Q: What is the target, and where does the binder sit?

A: It is metallo-beta-lactamase domain-containing protein 1, or possibly one domain of it. The binder, a nanobody, starts on a patch of strands, loops and short helices, where many charged side chains surround a tyrosine. Structures and outcomes here are all computed, with binding effects predicted from modelled interfaces rather than measured.

Q: These are the sequences, each numbered sequentially.

Target: MAEVKVLIEGVHEEKGNKKLKASSTITLIKSDKNIIVDTGSFSDGQKIIDALAKDYLKPEDIDIVVLTHLHIDHTRNTNIFSNAVLYVKHSNSGAKWNISDTTVEAAEFDNLQIAKDVKTILTPGHFPFHISVVVNTQKGVVVIAGDAISKKDALGNIPRFQWNNEEYLRSQKKILDIADYIIPGHGKMFKVEK

Starting nanobody and initial reference: EVQLVESGGGLVQPGGSLRLSCAASGRTIRTFRTGWFRQAPGQEREFVALIGPRGRSTDYSDSAKGRFTISRDNAKNTVYLQMNSLKPEDTGVYFCAALGFPDTGSPYWGQGTQVTVSS

Computed backbone of the complex, before any changes:
């Protein structure tokens, strides 16, 4: 079974006067590969390095980086993972980028197994090319939702700034149907109540 | 969940060589920083060498540098320590360690293998 840990709990705080403080939750998965899901905002680089060190890892020990979508607050520290392959859906097809030499090949992320007990699923709505990560753990299925579920309080609601509201609700239902636990786009893990 | 079994220890004369092996079972250690610690009688366990998950990053104690080489074979789920130019002060029990998440019972330790360097 894979293991999952929130390295850095993301934030999404309205500061009034047209200001927003935003950074994604950054998640580490350990299976037969070391995987990071989302890379946070501009100031998170050293925080990521420090958090990895507490888990006996360096950025160069990461095999895969998954970006749930391409909003700035999820993507800003991808380059520190110099040995990783980047998995991202940036168009109707996805891509796998070898970060060390910037080579790229096409990929399809609908139910793609990326490591033992770890797969991607398509979760459009918040962003047209959005993916989530499904992890089989000893305590149950953990879904790293990205902004398909941005916070626990987003369940059953449609926040502003969705690309497509119908797709958003459909993706949220897809996640809720399979998850025992959710890691939201901006917060800590929570259990799904049934 | 990770079980580590060391082998390759023994009695060797000063200047000799040994190759230690650490075979893992239960799950792959491919994603672990893994390595070797040693303990002489009456002493605390001390760091010898560590190797990163990809096998490219290595760290050595001052006493091991230049004499010991750590390597890994992820297909065999095994980590090795090649020890050359052995000295009597290298005598001790050598333990394999796999460093995972601290809150999941890490480090995982083997039972140890005895290395004795004497004339």
């Amino acid at each position: 079974m894979a293991e999952v840990k929130v390295l850095i709990e993301g934030v999404h705080e309205e500061k009034g006067n047209k200001k927003l403080k935003a950074s994604s939750t950054i998640t580490l998965i350990k299976s037969d590969k070391n995987i990071i899901v989302d890379t946070g905002s501009f100031s998170d680089g050293q925080k990521i390095i420090d958090a990895l060190a507490k888990d006996y890892l360096k950025p160069e020990d990461i095999d895969i980086v998954v970006l749930t979508h391409l909003h700035i607050d999820h993507t800003r520290n991808t380059n520190i993972f110099s040995n990783a392959v980047l998995y991202v859906k940036h168009s109707n097809s996805g891509a796998k980028w070898n970060i060390s030499d910037t080579t790229v090949e096409a990929a399809e992320f609908d139910n793609l197994q990326i490591a033992k007990d770890v797969k991607t699923i398509l979760t459009p709505g918040h962003f047209p090319f959005h993916i989530s990560v499904v992890v089989n753990t000893q305590k149950g299925v953990v879904v790293i939702a990205g902004d398909a579920i941005s916070k626990k309080d987003a369940l059953g609601n449609i926040p502003r700034f969705q690309w497509n509201n119908e797709e958003y609700l459909r993706s949220q239902k897809k996640i809720l149907d399979i998850a025992d636990y959710i890691i939201p786009g901006h917060g800590k893990m929570f259990k799904v109540e049934k | 969940e990770v079980q580590l079994v060391e082998s390759g220890g023994g009695l060797v004369q000063p200047g000799g060589s040994l190759r230690l092996s650490c075979a893992a079972s239960g799950r792959t250690i491919r994603t672990f920083r893994t390595g070797w610690f040693r303990q002489a009688p009456g002493q605390e366990r001390e760091f010898v060498a560590l190797i990163g998950p990809r096998g490219r990053s290595t760290d050595y104690s001052d006493s091991a540098k230049g004499r010991f080489t750590i390597s890994r074979d992820n297909a065999k789920n095994t980590v090795y320590l090649q020890m050359n130019s052995l000295k009597p002060e290298d005598t001790g029990v050598y333990f394999c360690a796999a460093l995972g998440f601290p809150d999941t019972g890490s480090p995982y330790w083997g039972q140890g293998t005895q290395v004795t360097v004497s004339s």

What comes of mutating the binder's arginine 27 to tyrosine, threonine 31 to glycine and glycine 100 to methionine?

A: The calculation strongly disfavors this design, and no reliable pose emerges. In the reference, CDR1's Arg27 forms a salt bridge with target Glu3, Thr31 hydrogen-bonds and packs along the target's Lys30 to Asn34 stretch, and CDR3's Gly100 grazes target Asp55 and Tyr56. No single mutation can be blamed.

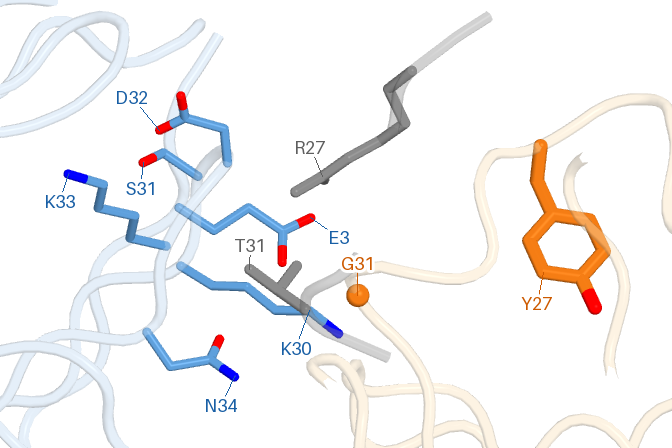
Threonine 31 to glycine and arginine 27 to tyrosine near target Glu3 and Lys30 to Asn34, with old side chains gray, new ones orange and target residues blue. In every panel, a dashed line is a polar contact in that particular model; the discussion ignores those that don't recur across predictions.

Q: And threonine 31 to methionine alone?

A: It is disfavored, with no dependable pose. Threonine's short, hydroxyl-bearing side chain nestles against the target's backbone, where a longer, nonpolar one probably fits poorly.

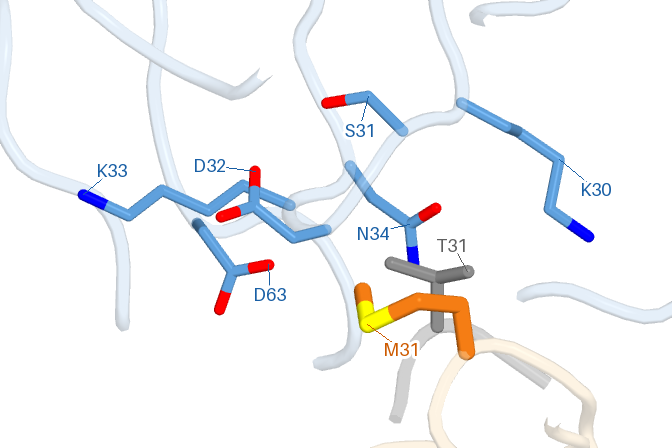
Threonine 31 to methionine beside target Lys30 to Asn34.

Q: What about leucine 99 to serine, in CDR3?

A: The calculation strongly disfavors it and finds no convincing pose. Leu99 packs against target Tyr56, and small, polar serine presumably cannot replace that hydrophobic support.

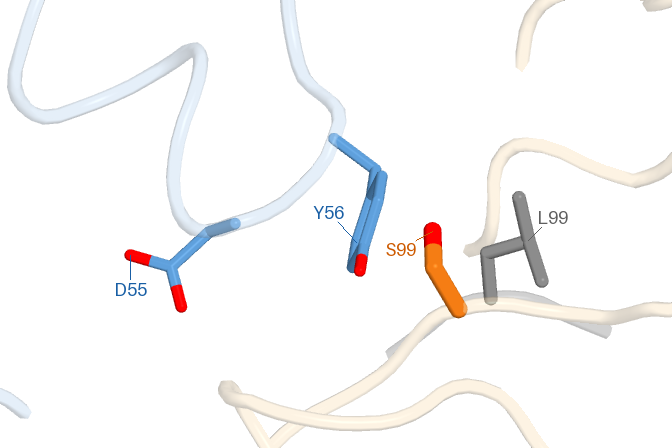
Leucine 99 to serine near target Asp55 and Tyr56.

Q: Threonine 28 to isoleucine, arginine 54 to tyrosine and leucine 99 to methionine?

A: Together they are disfavored, leaving the pose uncertain. In the reference, Thr28 rests on target Asp32, CDR2's Arg54 pairs with target Asp63, and Leu99 meets target Tyr56. Their separate effects are unresolved.

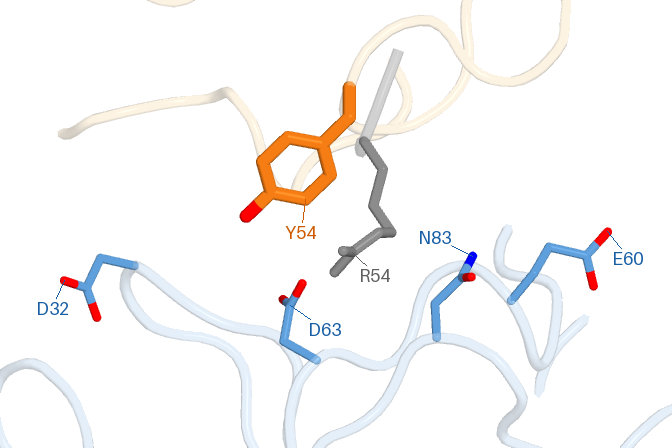
Arginine 54 to tyrosine near target Glu60, Asp63 and Asn83.

Q: How does arginine 54 to phenylalanine fare?

A: It is favored and becomes the reference. The salt bridge to target Asp63 goes, but the ring packs along target Glu60, Asp61, Ile62, Asp63 and Asn83, and binder Asp103 gains a salt bridge to target Lys5. Broad packing may be worth more here than an exposed charge pair.

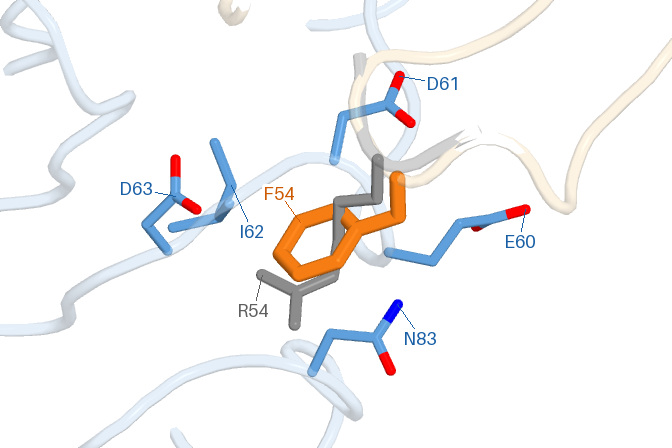
Arginine 54 to phenylalanine against target Glu60 to Asp63 and Asn83.

Q: What of phenylalanine 32 to tyrosine, phenylalanine 54 to glycine and serine 57 to leucine?

A: The calculation favors the trio, making it the new reference. The pose shifts. CDR2's Leu57 replaces a hydrogen bond to target Lys58 with packing on target Tyr56, Leu57 and Lys58. Gly54 only brushes target Asp61, while Tyr32 trades packing on target Lys30 for a faint touch on Glu3. The new hydrophobic contact could explain the gain, though this design does not isolate it.

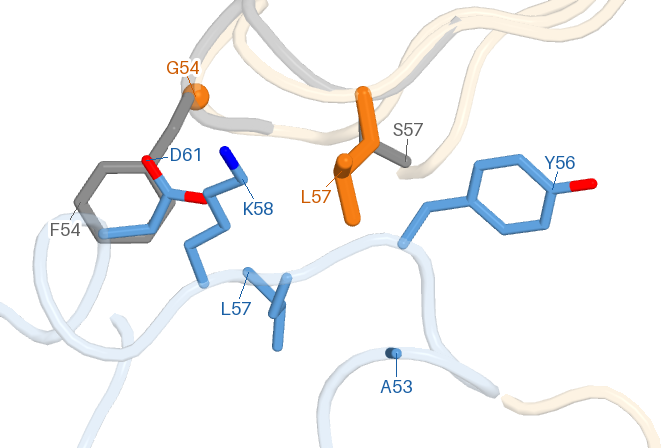
Phenylalanine 54 to glycine and serine 57 to leucine near target Tyr56 to Lys58 and Asp61, with the old binder overlaid on the new pose.

Q: Arginine 27 to glycine?

A: The calculation is indifferent, so the reference stays. Arg27 now hydrogen-bonds to the backbone of target Met1, whereas glycine makes no lasting contact. That bond to the chain's end seems dispensable.

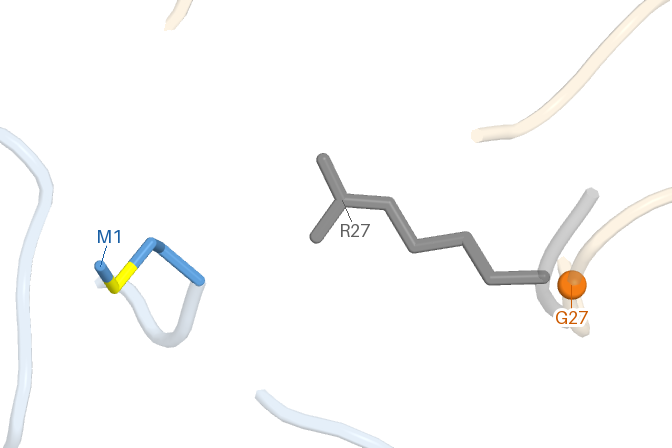
Arginine 27 to glycine near target Met1.

Q: And glycine 52 to alanine, in CDR2?

A: This is disfavored. Alanine packs on target Tyr56, which glycine only skims, but binder Arg33 loses its packing on target Asp55, and binder Arg56 its packing on target Lys58 and Glu60. Even a methyl group may unsettle the loop's fit.

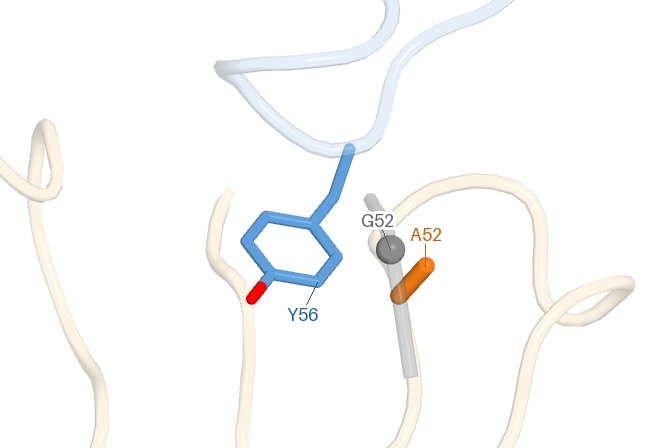
Glycine 52 to alanine beside target Tyr56.

Q: What happens with threonine 31 to tyrosine, glycine 54 to histidine and leucine 57 to valine?

A: The design is strongly disfavored and has no trustworthy pose. It alters both Thr31's fit against target Lys30 to Asn34 and Leu57's packing around target Tyr56, while adding bulk near target Asp61. Any of these could contribute.

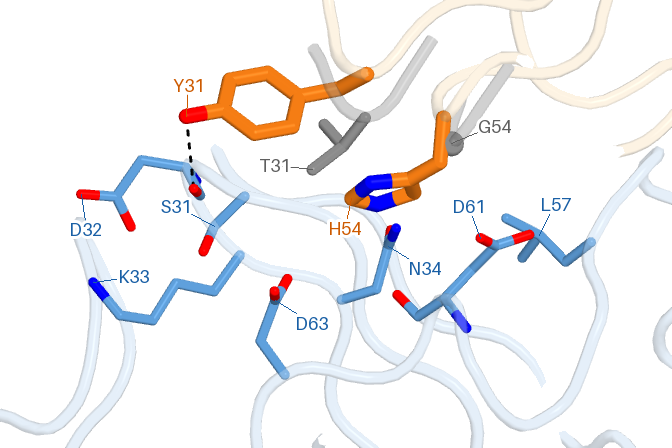
Threonine 31 to tyrosine and glycine 54 to histidine near target Ser31 to Asn34, Asp61 and Asp63.

Q: Arginine 56 to threonine, leucine 57 to asparagine and phenylalanine 101 to leucine?

A: The calculation disfavors them. Thr56 hydrogen-bonds to target Lys58 but lacks arginine's salt bridge to target Asp61, and Asn57 retains only target Tyr56. In CDR3, Leu101 keeps target Glu3 and Lys30 but misses Val4, Lys5, Leu28 and Asp55, which the ring reaches. Thinner contact at all three positions is a plausible cause.

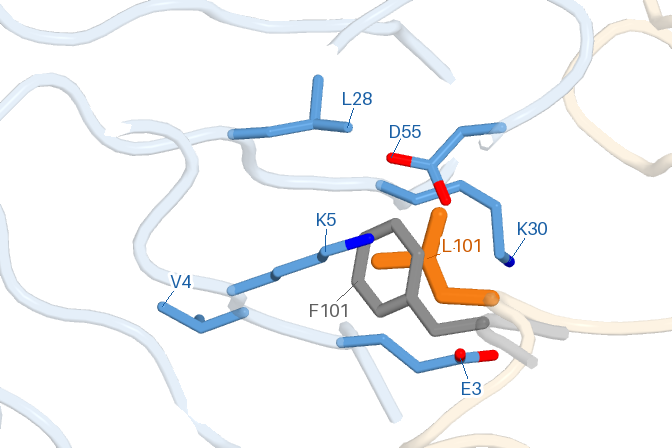
Phenylalanine 101 to leucine among target Glu3, Val4, Lys5, Leu28, Lys30 and Asp55.

Q: Does arginine 27 to lysine matter?

A: It is neither favored nor disfavored, and the reference is kept. Lysine only grazes target Met1, again suggesting that arginine's hydrogen bond there adds little.

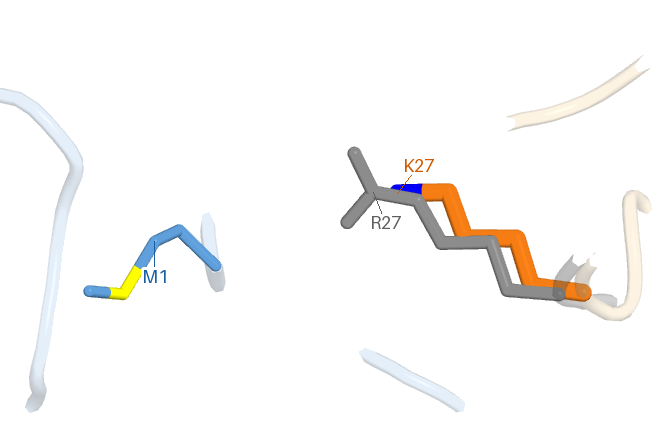
Arginine 27 to lysine near target Met1.

Q: What about leucine 57 back to serine?

A: The reversal is disfavored. Serine loses the packing on target Tyr56, Leu57 and Lys58, the pose shifts, and binder Leu50 leaves target Tyr56. New polar contacts from CDR1 apparently cannot compensate. This supports a real role for leucine in the earlier gain.

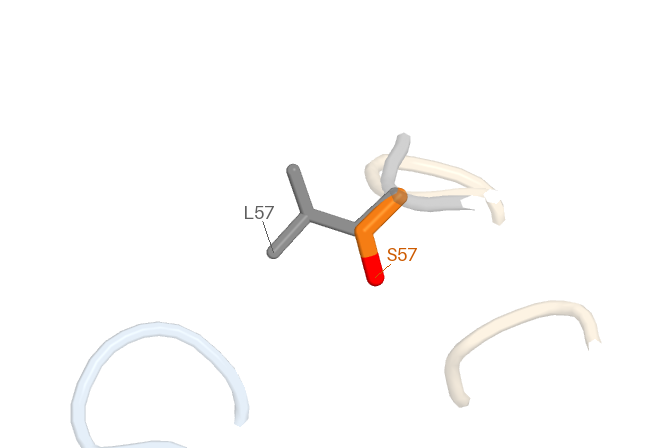
Leucine 57 to serine, with the old binder overlaid on the new pose and no target residue near enough to draw.

Q: Threonine 31 to tyrosine by itself?

A: The calculation strongly disfavors it, and no pose is reliable. The ring is probably too large for threonine's place against target Ser31 to Asn34. This mutation alone could account for the result of the triple that contains it.

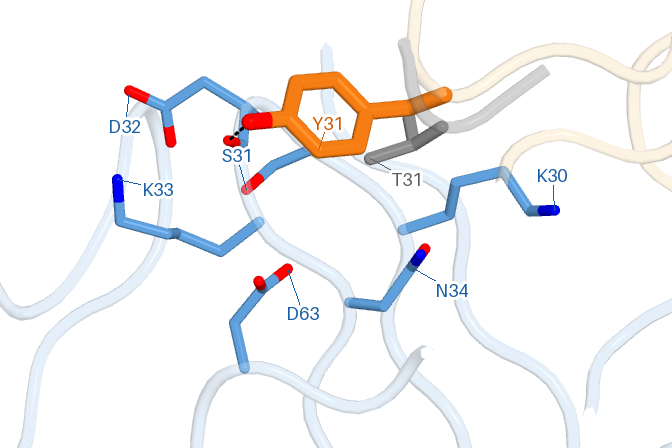
Threonine 31 to tyrosine beside target Lys30 to Asn34.

Q: How about arginine 27 to leucine, proline 53 to leucine and glycine 54 to alanine?

A: The combination is strongly disfavored. Leu27 and Ala54 make no stable target contact. Pro53 packs on target Tyr56 and Leu57, whereas leucine shifts to target Leu57 and Asp61, and binder Leu50 also loses target Tyr56. Since position 27 tolerates other changes, a reshaped CDR2 is the likelier cause.

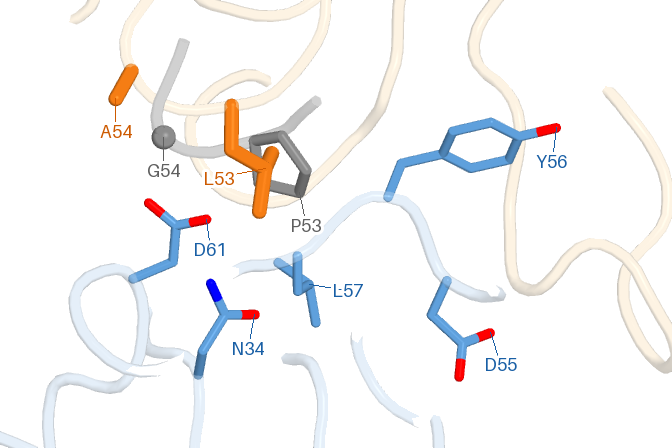
Proline 53 to leucine and glycine 54 to alanine near target Tyr56, Leu57 and Asp61.

Q: And proline 102 to arginine, in CDR3?

A: The calculation sees little difference, so it is not carried forward. A light touch on target Asp55 becomes a backbone hydrogen bond, but the added charge forms no salt bridge.

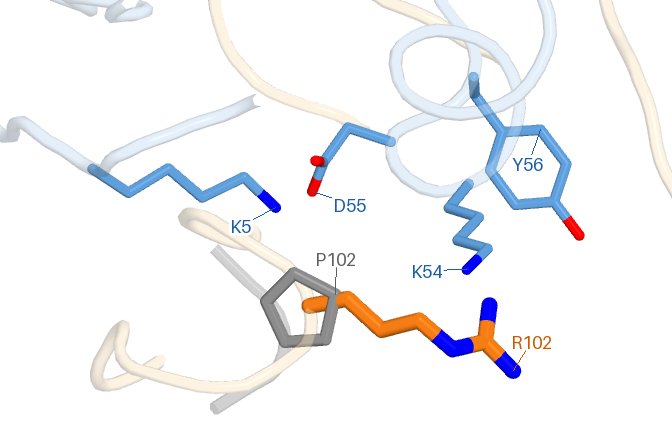
Proline 102 to arginine near target Lys54, Asp55 and Tyr56.

Q: Arginine 27 to tryptophan, leucine 57 to alanine and threonine 58 to arginine?

A: These are strongly disfavored. Trp27 and Arg58 find no steady partner, giving up contacts with target Met1 and Tyr56 respectively. Ala57 reaches target Tyr56 but no longer target Leu57 or Lys58. That lost packing echoes the serine result, though the other mutations may share the blame.

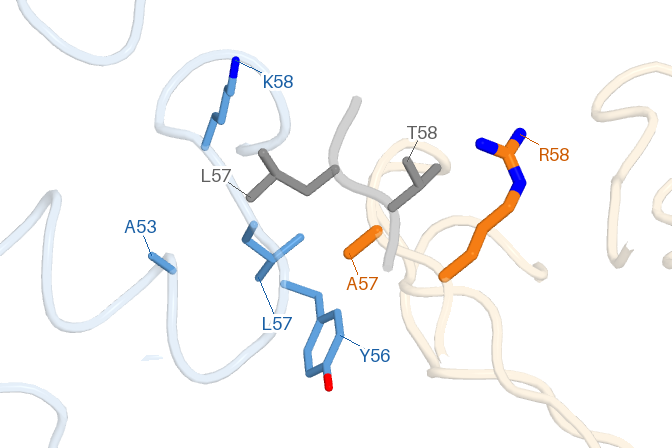
Leucine 57 to alanine and threonine 58 to arginine near target Tyr56 to Lys58.

Q: What does glycine 52 to aspartate do?

A: It is disfavored. Like glycine, aspartate hardly meets target Tyr56, but binder Leu50 loses that ring, and binder Arg33 and Arg56 lose their packing on target Asp55 and Glu60 respectively. The resemblance to alanine suggests that a side chain here disturbs its neighbors.

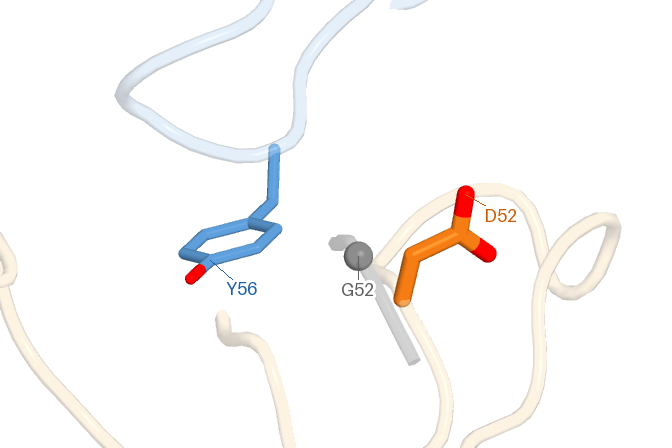
Glycine 52 to aspartate beside target Tyr56.

Q: And proline 107 to aspartate, in CDR3?

A: The calculation favors it, and it becomes the reference. Neither residue steadily touches the target, so direct contact cannot explain the gain. Elsewhere, binder Thr104 gains a hydrogen bond to target Val4's backbone, Tyr32 one to target Glu3, and binder Leu57 reaches target Ala53, while a few other contacts lapse. Removing proline may let CDR3 settle differently.

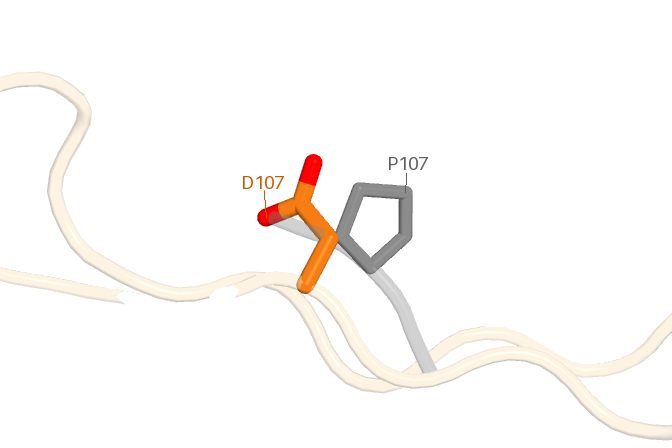
Proline 107 to aspartate, with no target residue near enough to draw.

Q: Which design is best overall?

A: That one, which the calculation strongly favors over the start, with a confidently modelled interface. It carries phenylalanine 32 to tyrosine, arginine 54 to glycine, serine 57 to leucine and proline 107 to aspartate.

Final nanobody: EVQLVESGGGLVQPGGSLRLSCAASGRTIRTYRTGWFRQAPGQEREFVALIGPGGRLTDYSDSAKGRFTISRDNAKNTVYLQMNSLKPEDTGVYFCAALGFPDTGSDYWGQGTQVTVSS

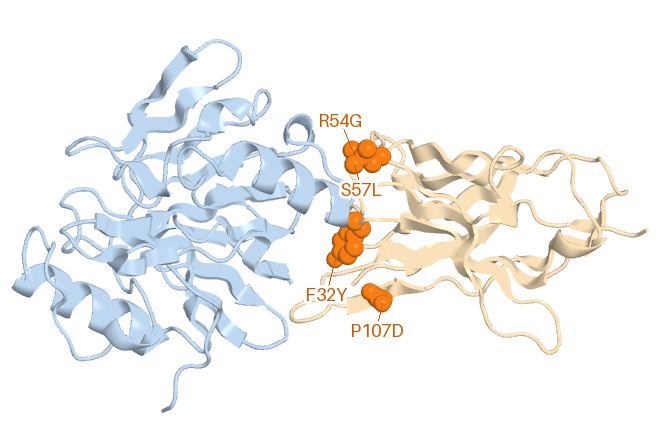
The final complex, with the target pale blue, the binder pale orange and side chains that differ from the start as orange spheres.

Q: What does this target want from a binder?

A: The predictions favor a small polar threonine at binder position 31, against target Lys30 to Asn34, and hydrophobic packing around target Tyr56, notably from leucine at 57, joined by Leu50 and Pro53. They also favor glycine at 52, aspartate over proline at 107 and, judging from the starting pose, leucine over serine at 99.

Less firmly, since they are only changed in combinations, they support an aromatic ring at 101, lying across target Glu3 to Lys5, Leu28 and Lys30, and arginine at 56, paired with target Asp61. Positions 27 and 102 appear tolerant, and 54 needs no salt bridge. The predictions argue against bulk at 31, a side chain at 52, and small or polar replacements at 57.